# Reshaping a nanobody's interface with SrrA

The target is the transcriptional regulatory protein SrrA from unclassified Lachnospiraceae.

Target sequence: MQPVTSSVLSFPGLEIKLYQRRVLRDGEDVPLTRLEYGTLAYLASSPGRVFTQEQIFEAVWDMDSDSCHSSVVNVIYNLRKKIEADSRNPMYIKTLLGVGYKFDMQSSGG

Starting nanobody, numbered sequentially along the chain: DVQLQESGGGLVQAGGSLRLSCAASGSVSRFLFMGWWRQAPGKEREFVARIFKGGSTALADSVKGRFTISIDSAENTLALQMNRLKPEDTAVYYCFADLRRIYWGQGTQVTVSS

In silico complex, binder last:
């Protein structure tokens, strides 16, 4: 069974298919690692809300398999390179220095 | 290894209420989101509600104002409070969760008599 309605977070230029754990940038699949996908989906679940690194870690990382080498900072860096037109000037994932990260884009229809 | 187990389905008169529960087994403190879908006979499965860790919720327009989704993070138990039920709400209700993978429950029947 393929869920259709509200199983997708839709934003200008970006779709997050929650049920398939897939992301489309301008209609094209963007391959993300498990941590990159989870981080993106978690932030995009509450546009405009700031999440700390600890909150992201607790929601997305698996302590048994993920916690040894990858950091939230490194995952955000790599995620931006894959979905931002200019990762130095991001439009989706914003840093609030000393606080955390937010997804700063309004839903395009949901 | 995780299993989702629904409960709380049954027969209820129109205007009545039911509360569905979905319990997740195993180590599930690290969910990304959980939710409910439903499928009426002869119809496609339709989204009902979801909740992300951190509390962000979405509900289908057809159930807004009547259904409430919640989760007890200490028990990892998802609930769907269904009020002012209508015959159109009759369906099998499925729990789903993203616990780094997508899991589905087996479903629980809700029947609303007119």

Every structure and binding outcome described here is a computational prediction, not a measurement.

## The binding loops and the target surface around L18 and R21

Trial 1 makes the substitution F33L in the nanobody's CDR1, and predicted affinity goes up. Leucine rests against target L18, as phenylalanine did, so the differences lie elsewhere. Binder F47 gains a contact with target S7, and the backbone of binder R100 gains a hydrogen bond to target R21, while binder W37 and R50 leave target P3 and L18, respectively. The smaller hydrophobic side chain may let the nanobody settle differently. F33L is carried forward.

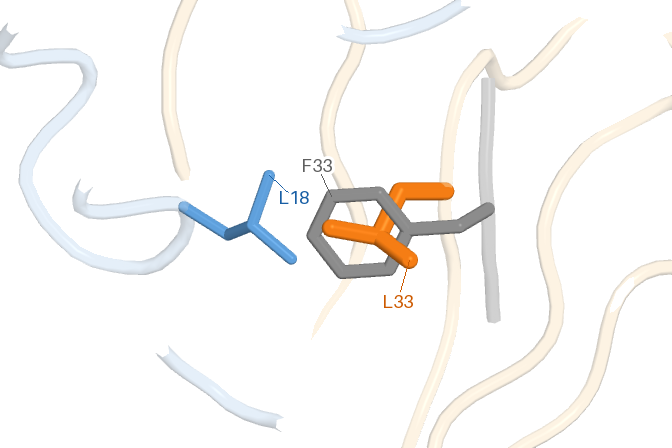
F33L beside target L18, with the old side chain in gray, the new one in orange and the target in blue. The close-ups each come from a single predicted structure, whose polar contacts are dashed; the description keeps to bonds found in a majority of the models.

In trial 2, R100I in CDR3 seems to leave predicted affinity about intact. The arginine forms a salt bridge with target D62, touches target S65 and hydrogen-bonds through its backbone to target R21, but it also lies against the like-charged target R34. Isoleucine keeps only the R34 contact, and binder W37 loses target S7. Relief from charge repulsion may offset the lost interactions. The best design so far keeps R100.

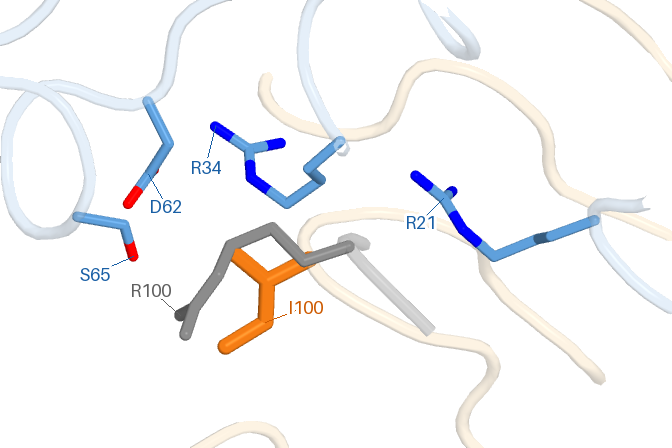
R100I with target R21, R34, D62 and S65.

Trial 3 tests F52W in CDR2, a variant to drop because it is predicted to bind worse. Tryptophan retains the contacts with target L18, A41 and S45 and adds target Y42. The backbone of binder K53 also bonds to Y42, and binder R50 regains target L18, but binder S56 loses its hydrogen bond to the backbone of target S45. The larger ring may displace that part of the loop. Extra contacts do not guarantee a better design.

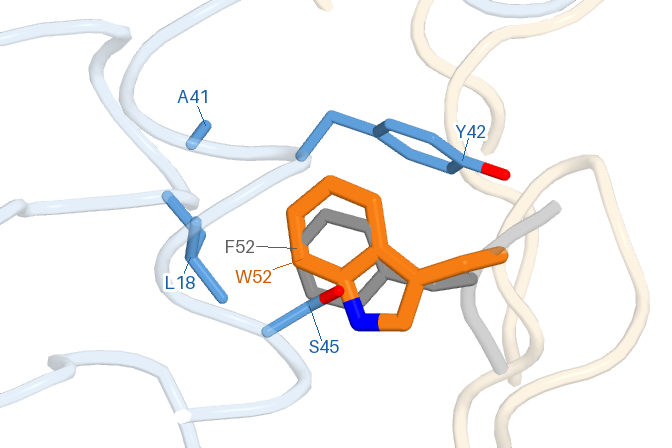
F52W among target L18, A41, Y42 and S45.

Under R101G+I102G, in trial 4, modelled binding is impaired. Binder position 101 only grazes target R21 before and after. Binder I102, however, lies against target Y19 and R21, and glycine keeps just a faint touch on R21. The contact of binder L33 with target L18 and the backbone bond from binder R100 to R21 also disappear. Lost packing and a more flexible loop are both plausible causes, and this trial cannot separate the two substitutions.

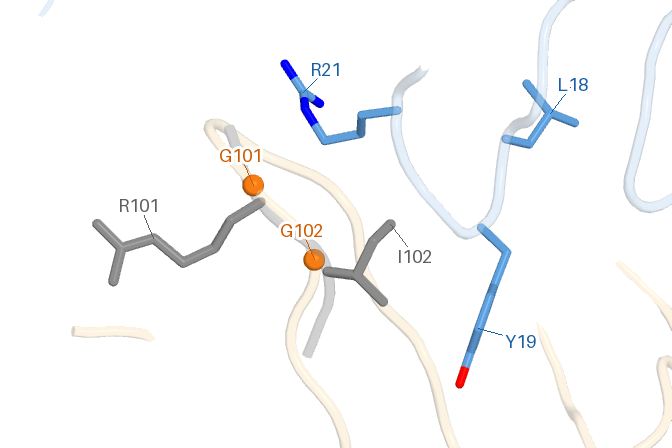
R101G+I102G near target L18, Y19 and R21.

Trial 5 grafts D98A onto the best design so far, which greatly loosens its predicted grip. Binder D98 sits against target R21 and forms a salt bridge with it. With alanine, the nanobody cannot be placed reliably on the target, so there are no new contacts to interpret. The charge pair probably anchors CDR3.

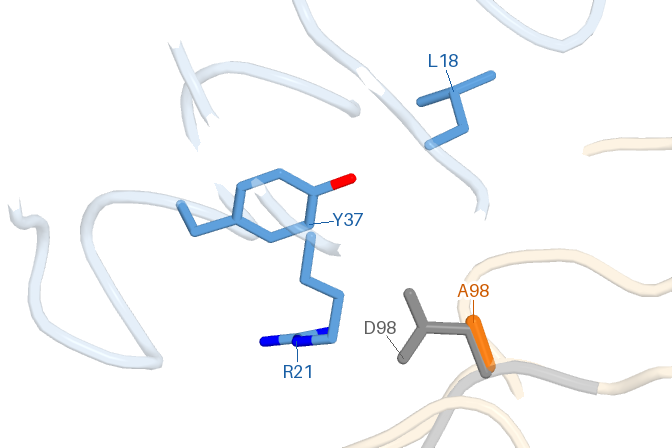
D98A laid onto the earlier design's pose, with target L18, R21 and Y37.

## CDR1 against the helix bearing target G38 and Y42

In trial 6, L32I makes for a worse binder in the prediction. Both side chains touch target G38 and Y42, so the contacts do not explain the loss. Isoleucine branches closer to the backbone, which may fit less comfortably against this helix.

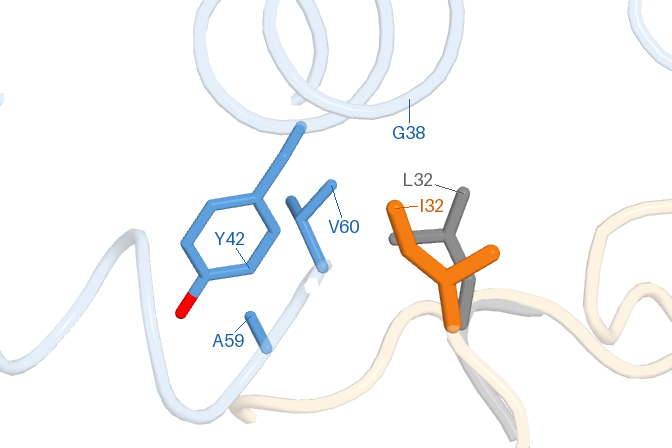
L32I facing target G38, Y42, A59 and V60.

Trial 7 tries L32M, and predicted affinity rises. Methionine keeps target G38 and Y42 and also reaches target A59. Binder F52 now touches Y42 and the backbone of binder K53 hydrogen-bonds to it, although binder L33 loses target L18. Because glycine has no side chain, G38 leaves a shallow spot on the helix, which a flexible, unbranched hydrophobic chain may follow well. The best design so far becomes F33L+L32M.

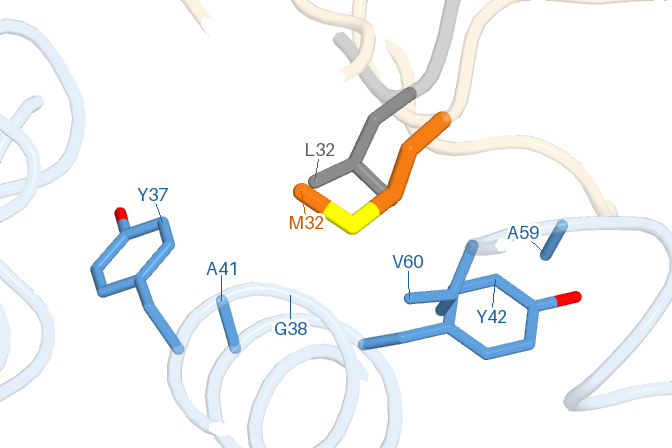
L32M with target Y37, G38, A41, Y42, A59 and V60.

## The surfaces around target Y19, Y42 and S45

In trial 8, I102Y seems to diminish predicted affinity sharply. Isoleucine fits against target Y19 and R21, whereas the tyrosine variant has no dependable binding arrangement. A long, rigid aromatic side chain may be a poor match for a site that accommodates a compact aliphatic one.

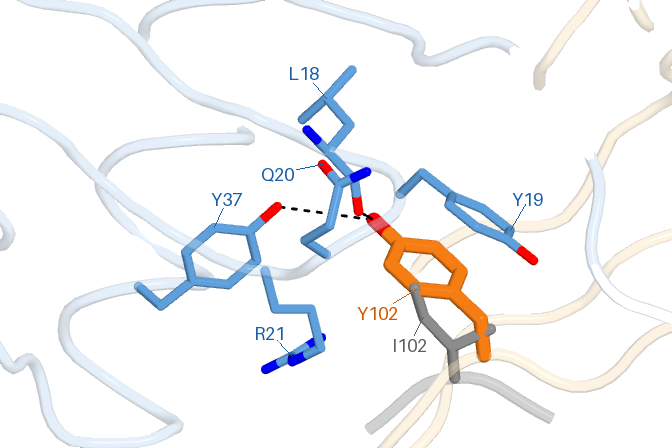
I102Y beside target L18, Y19, Q20, R21 and Y37.

The S56D variant of trial 9 is dropped, as it is expected to bind worse. This CDR2 serine touches target S45 and hydrogen-bonds to its backbone, while aspartate only brushes target S45 and S46. A hydroxyl can donate a hydrogen bond to a backbone carbonyl and a charged carboxylate cannot, which may account for the loss.

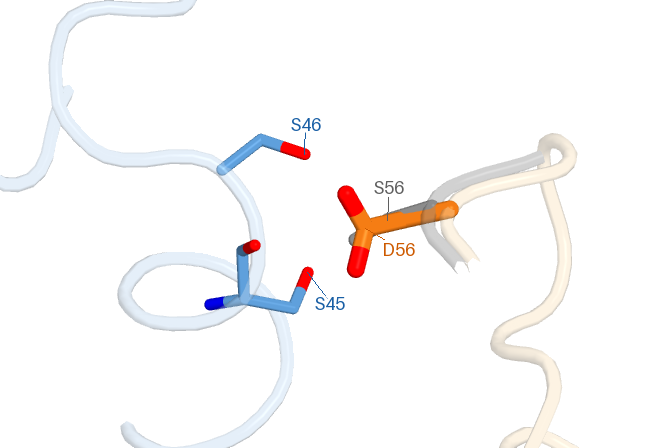
S56D next to target S45 and S46.

Trial 10 combines S56D+I102L, and computed binding is severely impaired. The original residues hold target S45 on one side and target Y19 and R21 on the other, and replacing both leaves no trustworthy model of the complex. S56D alone costs less, so leucine appears to add to the damage, at least in this pairing. Hydrophobicity alone may not be enough at binder position 102.

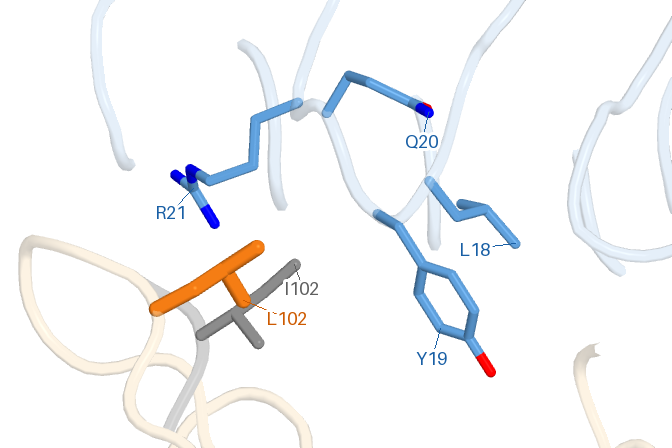
The I102L substitution with target L18, Y19, Q20 and R21.

Adding M32F to the best design so far, in trial 11, greatly weakens its modelled grip. Phenylalanine still touches target G38 and Y42 but trades target A59 for A41. CDR3 changes too: binder L99 leaves target D62, and binder R100 loses its hydrogen bonds to target R21 and S65. A rigid ring against the helix may shift the nanobody enough to disturb another loop.

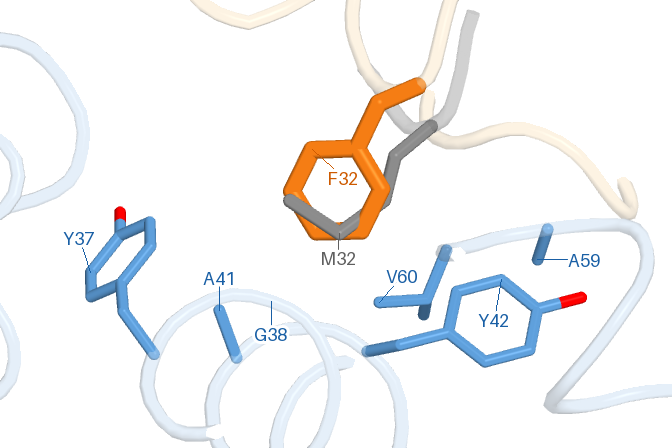
M32F among target Y37, G38, A41, Y42, A59 and V60.

In trial 12, R101W+I102F makes for a far worse predicted binder. Beforehand, binder R101 hardly reaches target R21, while binder I102 rests on target Y19 and R21. With both aromatic residues in place, no reliable complex emerges. Crowding is a possible cause, though this pair alone does not show which substitution is responsible.

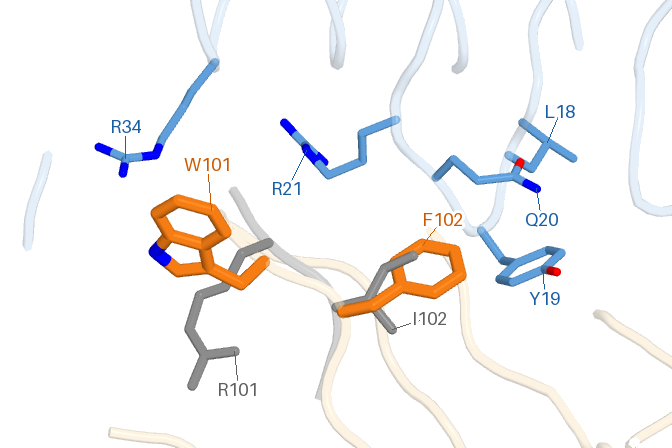
R101W+I102F overlaid on the earlier design's pose, with target L18, Y19, Q20, R21 and R34.

Trial 13 introduces M32E, and predicted affinity falls steeply. Methionine's contacts with target G38, Y42 and A59 give way to an uncertain placement of the whole nanobody. Glutamate has a similar reach, but burying its charge on this largely nonpolar patch would probably be costly.

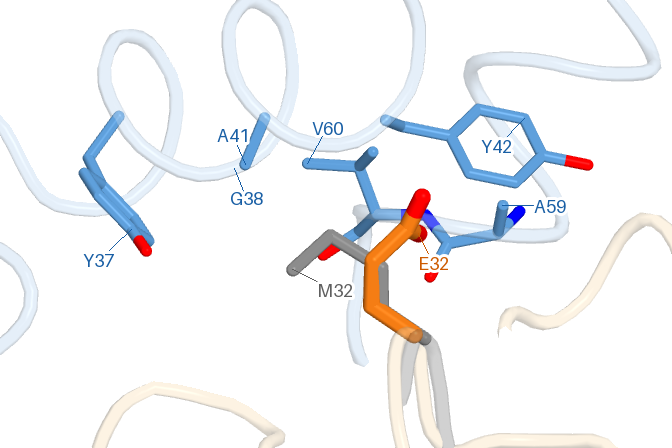
M32E laid onto the earlier design's pose, near target G38, Y42, A59 and their neighbours.

In trial 14, R50T in CDR2 appears to reduce computed affinity greatly. The arginine only skims target S6, L9 and L18. Threonine makes no consistent target contact, and binder F52 loses target Y42. Such modest changes do not readily explain so large a loss. Arginine may help support CDR2, a reminder that a residue with little direct contact is not necessarily free to change.

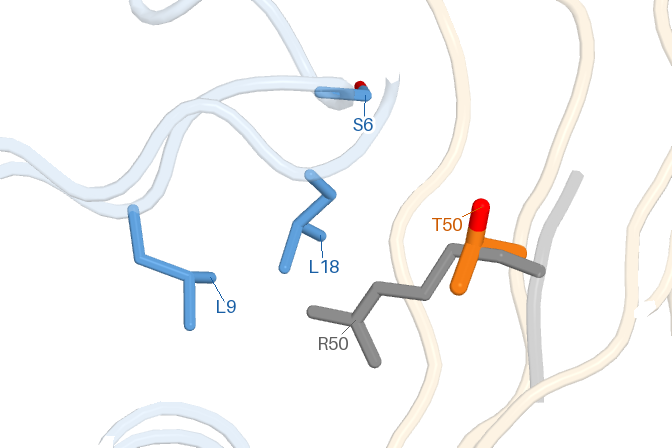
R50T with target S6, L9 and L18.

## CDR3 between target Y19 and D62

Trial 15 gives the L99Y+I102S variant, which is dropped as a far weaker binder in the prediction. Binder L99 ordinarily touches target D62, and binder I102 touches target Y19 and R21. The variant has no convincing bound position, so its contacts cannot show whether added bulk at 99 or lost packing at 102 matters more.

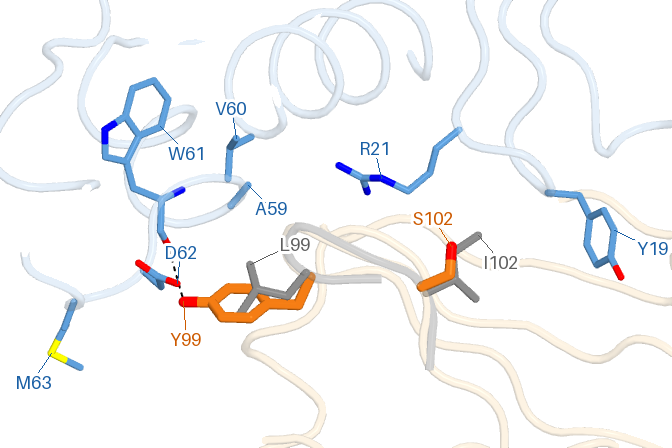
L99Y+I102S with target Y19, R21 and the stretch from A59 to M63.

Under I102F alone, in trial 16, predicted binding is badly impaired. Isoleucine's fit against target Y19 and R21 is again replaced by an unreliable complex. This substitution is therefore enough to cause a loss like that of trial 12. It also suggests that tyrosine's trouble in trial 8 comes from the ring rather than the hydroxyl.

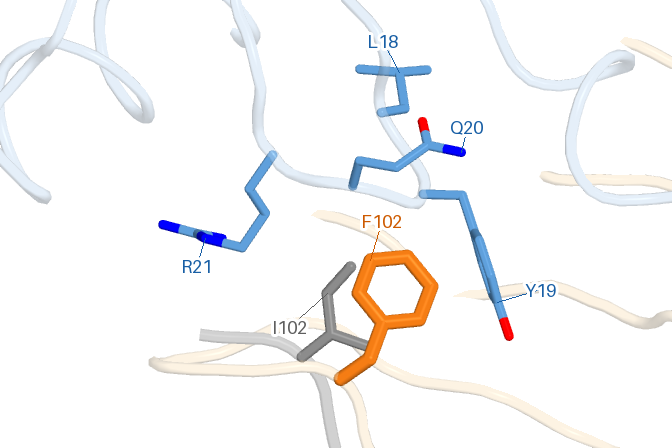
I102F beside target L18, Y19, Q20 and R21.

Trial 17 puts I102S alone onto the best design so far, and its expected grip becomes much looser. The nanobody cannot be positioned with any certainty, so a loss like that of trial 15 does not require L99Y. Small, polar serine probably cannot replace isoleucine's packing against target Y19 and R21. Size is not the whole story, since the double glycine variant suffers less on an earlier design, a difference the contacts leave unexplained.

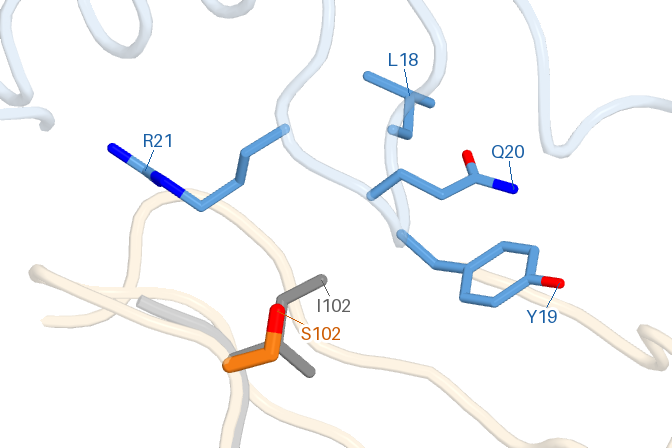
I102S overlaid on the earlier design's pose, with target L18, Y19, Q20 and R21.

In trial 18, L99K+R100I makes for a better predicted binder. Lysine keeps leucine's contact with target D62 and adds hydrogen bonds to the backbone of target E58, A59 and W61. These lie where a helix ends, a place where exposed carbonyls typically welcome a positive group.

Isoleucine at binder position 100 keeps the backbone bond to target R21 and the contacts with target R34 and D62, without placing a like charge beside R34. It gives up the hydrogen bond to target S65 and the salt bridge to target D66 that arginine makes in the preceding design, and binder K53 loses a bond to the backbone of target E58. R100I alone is about neutral in trial 2, which points toward lysine as the source of the gain, but that is an earlier design and L99K is not tested alone. Both substitutions are carried forward.

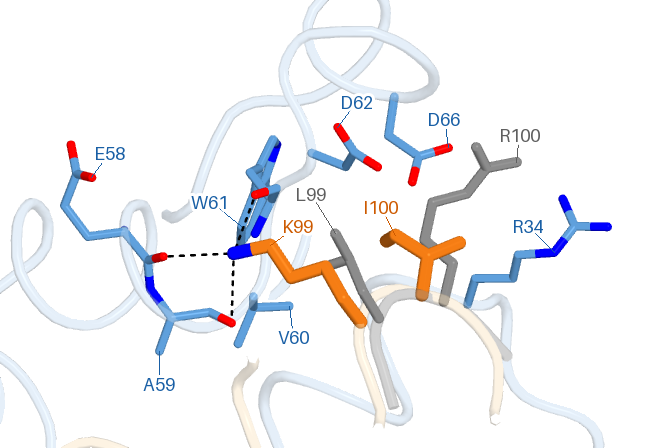
L99K+R100I with target R34, E58, A59, V60, W61, D62 and D66.

## CDR2 between target L18 and S45

Trial 19 makes F52N, and predicted affinity drops sharply. Phenylalanine spans target L18, Y42 and S45, whereas the asparagine variant yields no credible bound arrangement. A short, polar amide probably cannot cover that surface. Together with F52W, this suggests a site that prefers a hydrophobic ring of moderate size.

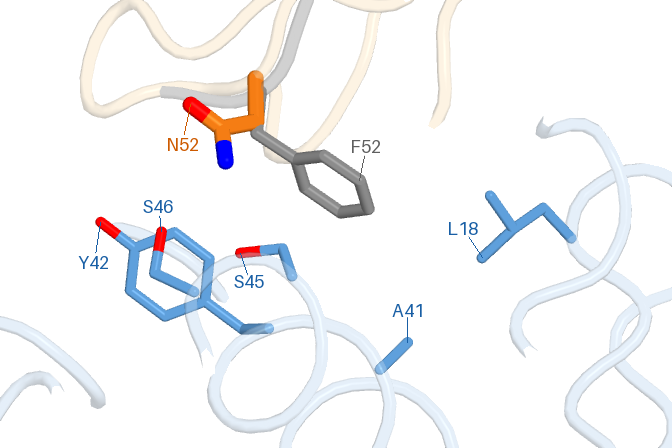
F52N laid onto the earlier design's pose, with target L18, A41, Y42, S45 and S46.

## The whole interface

The best design overall carries L32M+F33L+L99K+R100I. It is predicted to bind far better than the starting nanobody, and its interface is modelled with confidence.

Final sequence: DVQLQESGGGLVQAGGSLRLSCAASGSVSRFMLMGWWRQAPGKEREFVARIFKGGSTALADSVKGRFTISIDSAENTLALQMNRLKPEDTAVYYCFADKIRIYWGQGTQVTVSS

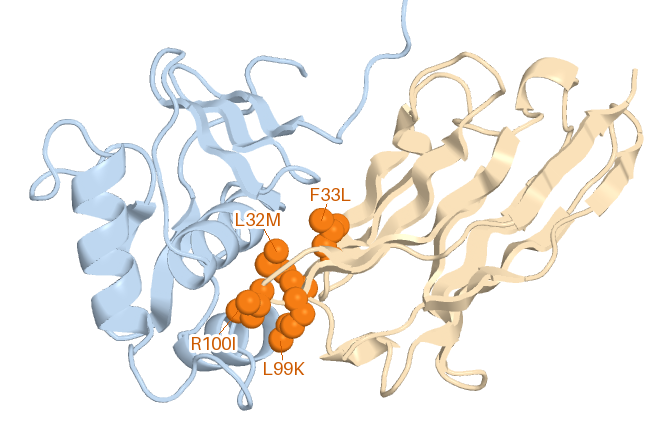
The final complex, with the target in pale blue, the binder in pale orange and the side chains that differ from the start as orange spheres.

The predictions favor a binder that surrounds target R21 with CDR3. Binder D98 supplies the salt bridge, the backbone at position 100 supplies a hydrogen bond, and I102 lies against both R21 and target Y19. They also favor the pairing of binder K99, which reaches the backbone at the end of the target helix around A59, with uncharged I100 beside target R34.

In CDR1, the preferred side chains are a flexible, hydrophobic methionine at 32, against target G38 and Y42, and leucine rather than phenylalanine at 33. In CDR2, they are phenylalanine at 52, across target L18, Y42 and S45, and serine at 56, bonding to the S45 backbone. Binder R50 is worth keeping despite its sparse contacts. Binder K53 and framework residues W37 and F47 also touch the target, but no trial tests them.

The predictions argue against removing the charge at binder position 98, placing aspartate at 56, or using isoleucine, phenylalanine or glutamate at 32. Position 52 does worse with either a larger ring or a small polar group. Position 102 is best left as isoleucine, since every variant that changes it, alone or in a pair, is predicted to bind more weakly.